Interviewer: This site on a PIN domain-containing protein from Chromatiaceae mixes aromatic and aliphatic side chains with charged groups and exposed loop backbone. How does a helical minibinder cover the greasy parts without stranding polar groups away from water?

The target sequence is: MTYVDTSVLLAMFLNESKTGDTWGWFNRQAPGSTLISKWTLTEIASALGVKRRMQVISDSLHDEVLSKVRQFVQSDFVVLIPDAADFDEAASLCDQWQSGLRAGDALHIAIAERRGMSICTLDGVMSDAATHLEIVVHAP

The starting binder, 68 residues long, is: NRRIRNMLESMALVLKLYQQALENAEAAGSGEAKVREITEQFEKVNRELAAILARLEEEDRRERAARQ

The predicted pose of the binder on its target:
């Protein structure tokens, strides 16, 4: 069971330097073995909004990408709902992690840790923090 | 199967985005290293798509044979 962070999902659709590698990794996973959370959906929507505002993609292509990302996520991932304990653990991780772990990254780690999951991420800070906590990390 | 169709549609959209990304990089005068990187990733996505299609065709062939 692998918790997939936002950086991997964005790379599958929008990161030209990593897209093929991330699809290859995802295609090797067993159906139902990859998970995200409701927080992940918020981060994806925010990231697509930034790319549209910078005019990297046209309005019509942006709408098509957003629609497909939402559809893909609903069909190919288990979507977890964070609970109060996830937020409490995320706050504790931020308190103890000296490299300035971001709140959103801490929430991802807390969700995965509390459920005994491995993490798939392209983010170096998240990877380092998860490794310190002895969570198995996959880098596509 | 709906899951496989969703995966194929998602990968088809990704290929459309890569075509646009390649055109944008060339129009912007990006270096050959950047263009090569984009092309290499596009080719990897294409190979992943072809592999999924081949598995789907093999499954269809086995299902038809099992009905005979």
């Amino acid at each position: 069971m692998t918790y997939v962070d936002t950086s991997v999902l964005l790379a599958m659709f929008l990161n030209e330097s990593k897209t093929g590698d991330t699809w290859g990794w995802f295609n090797r996973q067993a159906p139902g073995s990859t998970l995200i959370s409701k927080w992940t959906l918020t981060e994806i929507a925010s990231a697509l909004g930034v790319k549209r505002r910078m005019q990297v993609i046209s309005d019509s292509l942006h709408d098509e990408v957003l629609s497909k990302v939402r559809q893909f996520v609903q069909s190919d991932f288990v979507v977890l709902i964070p609970d109060a304990a996830d937020f409490d653990e995320a706050a504790s991780l931020c308190d103890q992690w000296q490299s300035g772990l971001r709140a959103g990254d801490a929430l991802h780690i807390a969700i995965a840790e509390r459920r005994g999951m491995s993490i798939c991420t392209l983010d170096g800070v998240m990877s380092d923090a998860a490794t310190h906590l002895e969570i198995v990390v996959h880098a596509p | 199967n709906r899951r496989i169709r969703n995966m194929l549609e998602s990968m088809a959209l990704v290929l459309k985005l890569y075509q646009q990304a390649l055109e944008n990089a060339e129009a912007a005068g990006s270096g050959e290293a950047k263009v090569r990187e984009i092309t290499e990733q596009f080719e990897k996505v294409n190979r992943e798509l072809a592999a999924i299609l081949a598995r789907l065709e093999e499954e269809d062939r086995r299902e038809r044979a099992a009905r005979q």

Designer: We can judge each replacement against the template, meaning the best design so far. All structures and outcomes here are computed predictions, not measurements, and real binding may differ.

Interviewer: Binder Arg3, in the first helix, touches target Pro31 and forms a salt bridge with Asp76. What happens to affinity with Arg3→Tyr?

Designer: Predicted affinity falls. The mutant cannot be placed reliably, so losing the charge pair is only a possible cause.

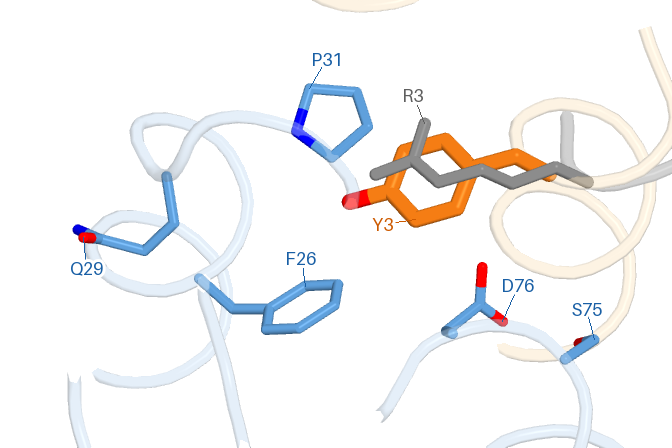
Arg3→Tyr, with the old side chain gray, the new one orange, and target residues including Pro31 and Asp76 blue. These views use one predicted model apiece and draw its polar contacts as dashes; the text follows the consensus of the predictions, so the two can differ.

Interviewer: Binder Glu9 pairs with target Lys68. Would Glu9→Asp outcompete the template?

Designer: Plausibly not; they look evenly matched in the prediction. The shorter acid hardly reaches Lys68, suggesting that this salt bridge contributes little. Glu9 stays.

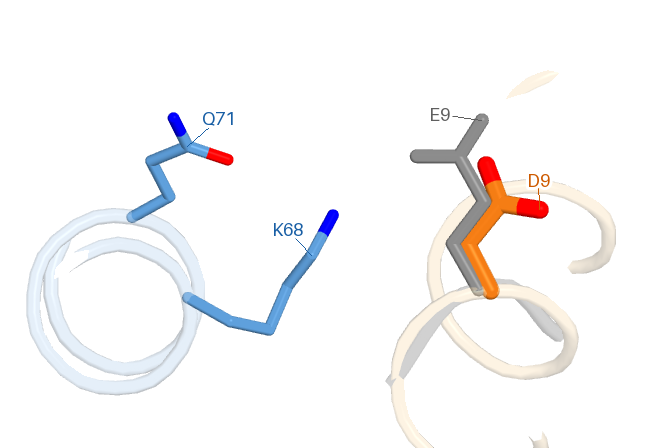
Glu9→Asp beside target Lys68 and Gln71.

Interviewer: Binder Leu17 rests against target Leu61 and Val65. Is Leu17→Val expected to keep, gain or lose binding?

Designer: It is expected to keep it. Valine meets target Leu14 and Leu61, apparently trading one hydrophobic contact for another. The template retains leucine.

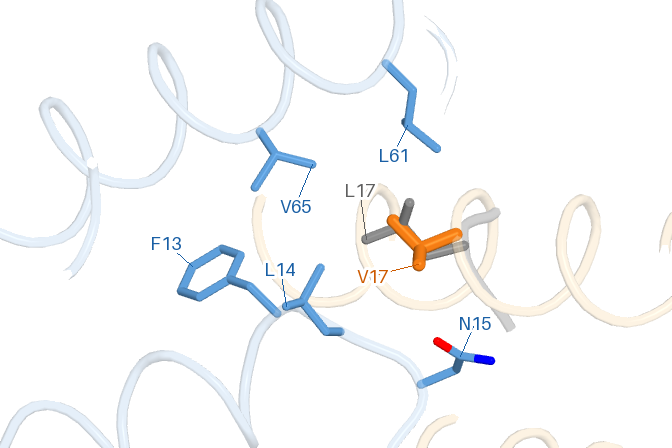
Leu17→Val among target Leu14, Leu61 and Val65.

Interviewer: Binder Ser10 sits against target Phe13 and Trp23. Any binding benefit from Ser10→Met?

Designer: Yes, a large predicted benefit, and this becomes the template. Methionine keeps those contacts and extends to target Lys68, Val69 and Phe72. Its long, flexible chain probably fills space that serine leaves empty.

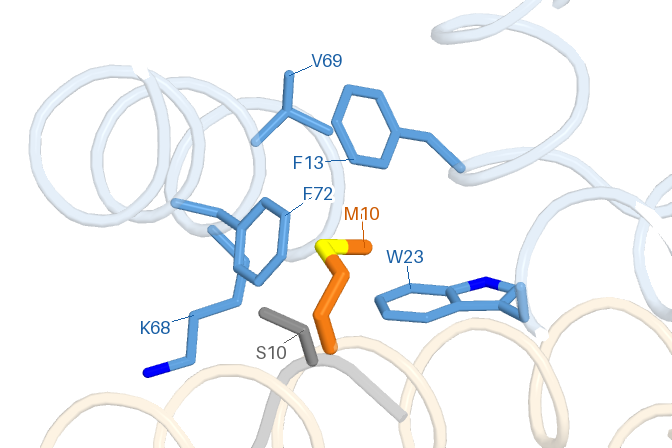
Ser10→Met with target Phe13, Trp23, Lys68, Val69 and Phe72.

Interviewer: Binder Met7 lies against target Trp23, Phe26 and Phe72. What would Met7→His do to binding strength?

Designer: Weaken it greatly, the model predicts. No dependable arrangement emerges, but a rigid, polar ring may suit this aromatic patch less well than pliable methionine.

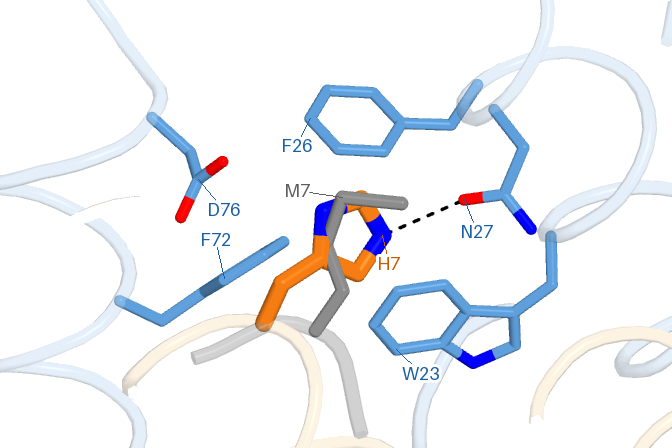
Met7→His near target Trp23, Phe26 and Phe72.

Interviewer: Binder Leu17 now touches target Leu14, Asn15, Ile57, Leu61 and Val65. What happens to affinity with Leu17→Lys?

Designer: Computed affinity falls sharply, and the binder's placement is uncertain. Burying a charge among these mostly aliphatic neighbours would probably be costly.

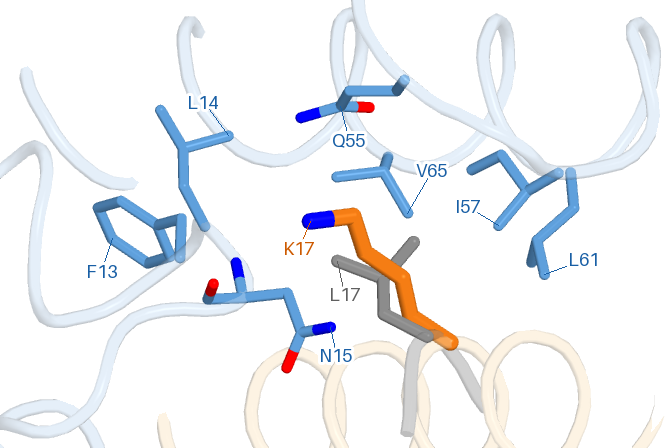
Leu17→Lys among target Leu14, Ile57, Leu61 and Val65.

Interviewer: From those same contacts, would Leu17→Val outcompete the Met10 template?

Designer: No, it is predicted to lose badly. Valine retains only target Asn15, and binder Asn6 and Met7 lose touch with target Phe72. The same replacement is harmless in the starting design, so leucine's reach seems to matter once it sits more snugly.

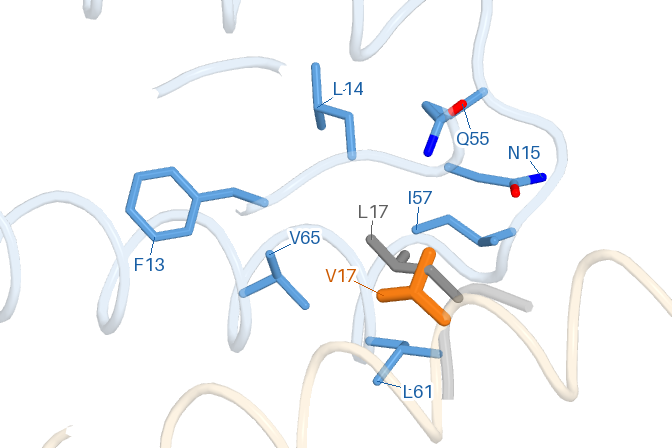
Leu17→Val with target Asn15, Ile57, Leu61 and Val65.

Interviewer: Binder Lys16 forms a salt bridge with target Glu64. Should Lys16→Val keep, gain or lose binding?

Designer: It is expected to lose a great deal. Valine only grazes target Leu61, and binder Asn6 loses contacts too. The missing charge pair is a likely cause, and valine also suits helices less well.

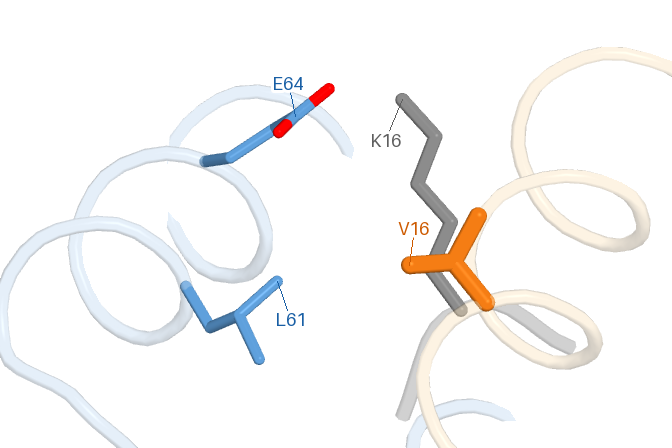
Lys16→Val beside target Leu61 and Glu64.

Interviewer: Binder Asn6 touches target Phe72 and hydrogen-bonds to Ser75 and Asp76. Any benefit from Asn6→Glu?

Designer: None. It is a severe predicted liability. The model finds no convincing placement; plausibly, exchanging a hydrogen-bond donor for an acid repels target Asp76.

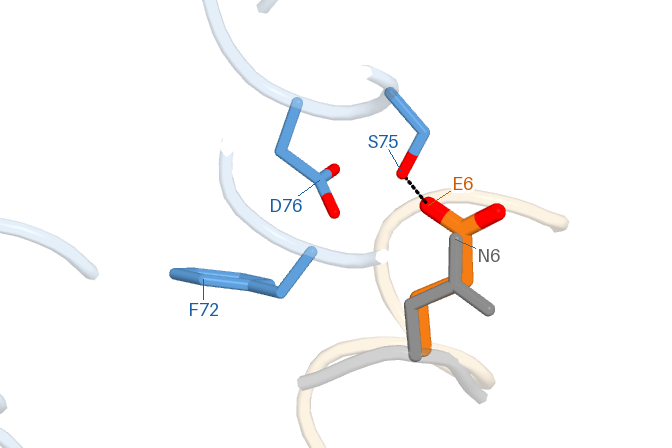
Asn6→Glu near target Phe72, Ser75 and Asp76.

Interviewer: Binder Val14 leans on target Phe13. What happens to affinity with Val14→Asn?

Designer: Predicted affinity rises, and this mutant becomes the template. Asparagine hydrogen-bonds to target Asn15, and the binder shifts. Its Arg2 takes over the salt bridge to target Asp76 from Arg3, which now bonds to the backbone of target Asn27. The gain may reflect both the polar partner and the new seating.

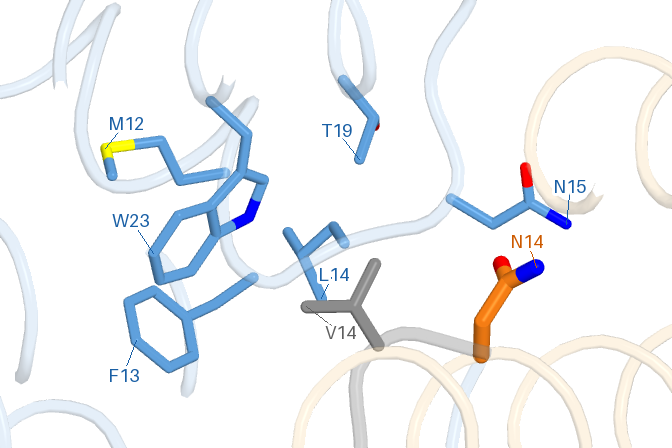
Val14→Asn with target Phe13, Asn15 and Thr19.

Interviewer: Binder Gln20 touches target Ile57 and Leu61 and hydrogen-bonds to the backbone and side chain of Ser58. Would Gln20→Glu outcompete the template?

Designer: Plausibly not; they are modelled as about equal. Glutamate preserves those interactions, probably because it has a similar shape and also accepts hydrogen bonds. Gln20 stays.

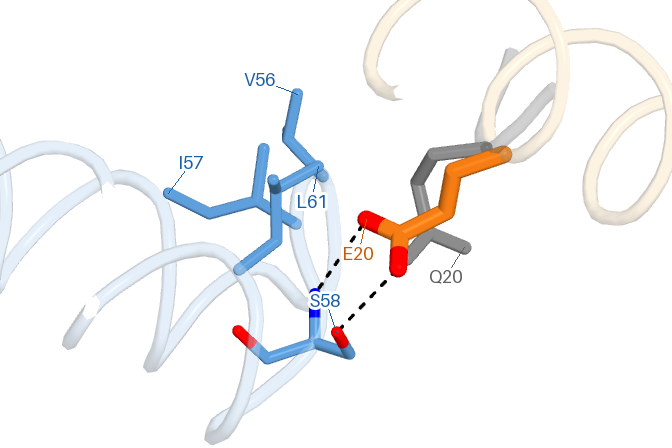
Gln20→Glu beside target Ile57, Ser58 and Leu61.

Interviewer: Binder Glu9 now only brushes target Lys68. Should Glu9→Arg keep, gain or lose binding?

Designer: It is predicted to keep it. Arginine merely skims target Gln71, so the position seems too peripheral for charge to matter. The template is unchanged.

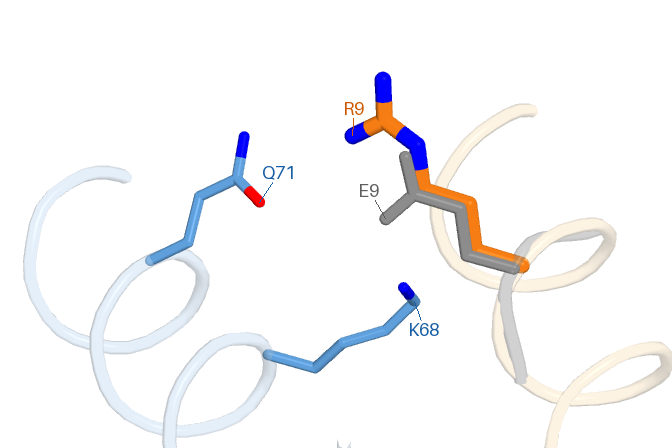
Glu9→Arg near target Lys68 and Gln71.

Interviewer: Binder Asn14 has its hydrogen bond to target Asn15. Any benefit from Asn14→Glu?

Designer: None; predicted binding is far weaker. Yet glutamate touches target Phe13, Leu14 and Thr19, and bonds to Thr19 and the backbone from Leu14 to Glu16. Those contacts alone do not explain the loss. Burying the charge may cost more than they repay, and binder Leu17 and Gln20 both give up loop contacts.

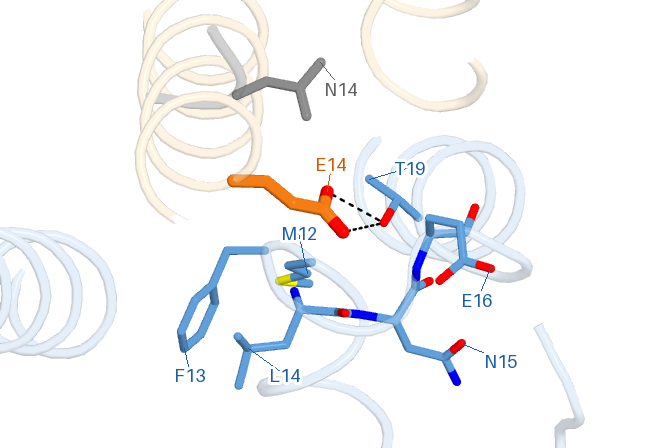
Asn14→Glu among target Leu14, Asn15, Glu16 and Thr19.

Interviewer: Binder Met10 now lies against target Met12, Phe13 and Trp23. What would Met10→Phe do to binding strength?

Designer: Probably nothing, by the prediction. The ring keeps those neighbours and adds target Thr19, suggesting that extra bulk fits but earns little. Methionine remains.

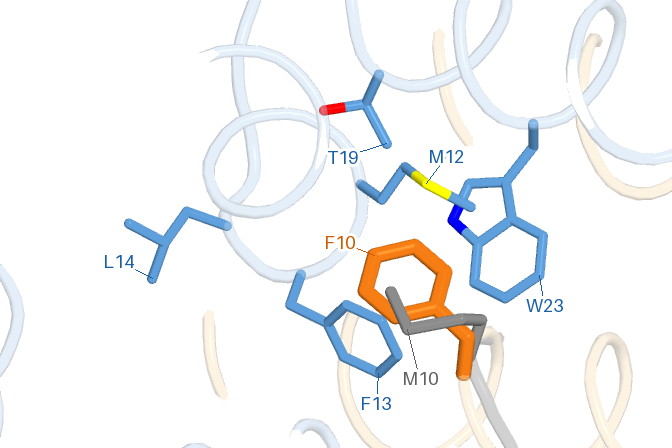
Met10→Phe with target Met12, Phe13, Thr19 and Trp23.

Interviewer: Binder Gln20 bonds to target Ser58 alongside Ile57 and Leu61. What happens to affinity with Gln20→Met?

Designer: Modelled affinity falls steeply. Methionine keeps the hydrophobic contacts but loses the Ser58 bonds, and the binder shifts, breaking its Arg2 salt bridge. Since glutamate is tolerated, a polar tip here probably anchors the helix.

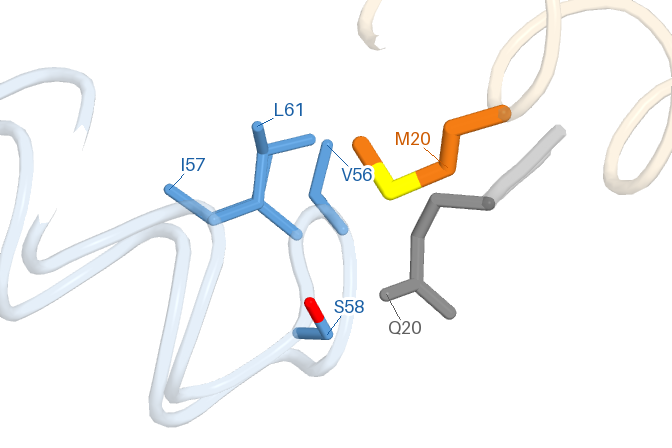
Gln20→Met beside target Ile57, Ser58 and Leu61.

Interviewer: Binder Arg2 pairs with target Asp76. Would Arg2→Asn outcompete the template?

Designer: Plausibly not; the prediction puts them about level. Asparagine hydrogen-bonds to Asp76, so a neutral donor appears sufficient. Arg2 stays.

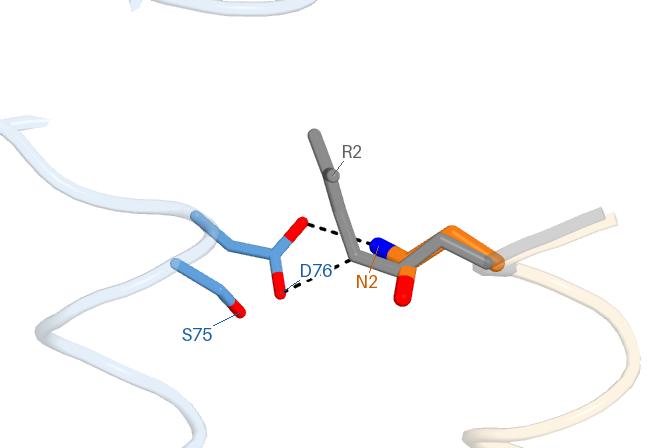
Arg2→Asn near target Ser75 and Asp76.

Interviewer: Binder Phe42, in the second helix, scarcely reaches target Asn15. Should Phe42→Leu keep, gain or lose binding?

Designer: It is expected to lose heavily, with no trustworthy placement. Target contacts do not explain that; perhaps the ring braces the binder's own helices.

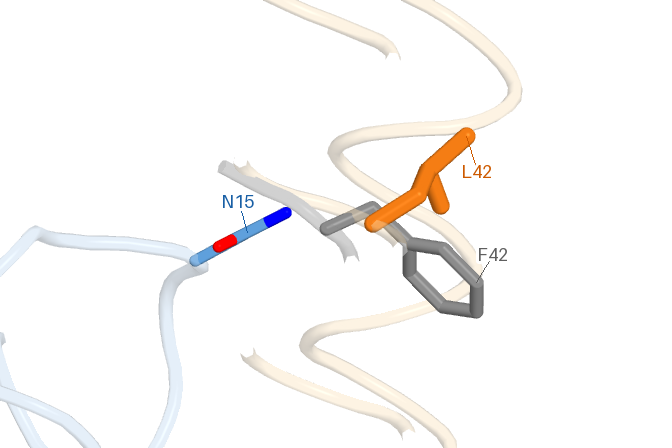
Phe42→Leu, laid onto the template's pose, near target Asn15.

Interviewer: Binder Met10 still touches target Met12, Phe13 and Trp23. Any benefit from Met10→Lys?

Designer: Yes, a predicted benefit, and it is carried forward. Lysine lies along target Met12 and Trp23 and hydrogen-bonds to the backbone of Met12 and Leu14. Its hydrocarbon stem probably fills space as methionine and phenylalanine do, while its amine satisfies carbonyls at the end of a target helix.

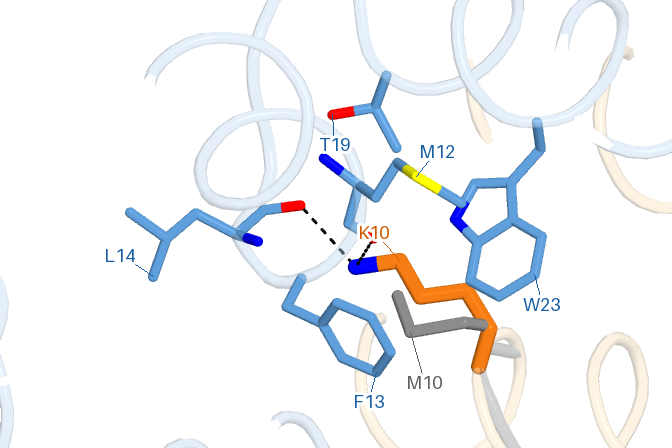
Met10→Lys with target Met12, Leu14 and Trp23.

Interviewer: Which design is best overall?

Designer: The one carrying Ser10→Lys and Val14→Asn relative to the start. It is predicted to bind far better than the starting design, with a confidently modelled interface.

Its sequence is: NRRIRNMLEKMALNLKLYQQALENAEAAGSGEAKVREITEQFEKVNRELAAILARLEEEDRRERAARQ

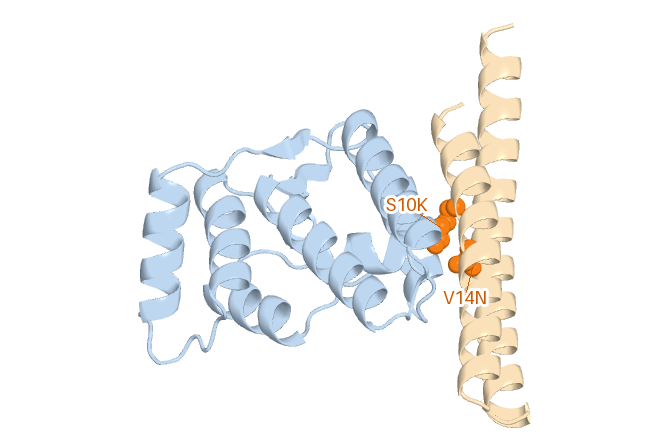
The whole final complex, with the target pale blue, the binder pale orange and side chains that differ from the start as orange spheres.

Interviewer: What does this target want from a binder?

Designer: The predictions favor a first helix that combines hydrophobic contact with well-placed polar tips. On the binder, that means Met7 against target Trp23, a full-length leucine at 17, and a long side chain at 10, preferably lysine reaching the target backbone. They also favor neutral amides at 6 and 14, glutamine or glutamate at 20 for target Ser58, Lys16 opposite target Glu64, and keeping Arg3 and Phe42. Binder position 9 looks permissive, and position 2 accepts a neutral donor.

They disfavor glutamate at 6 or 14, lysine or valine at 17, histidine at 7, and nonpolar replacements at 16 or 20. A replacement tolerated on one template may still be costly on another.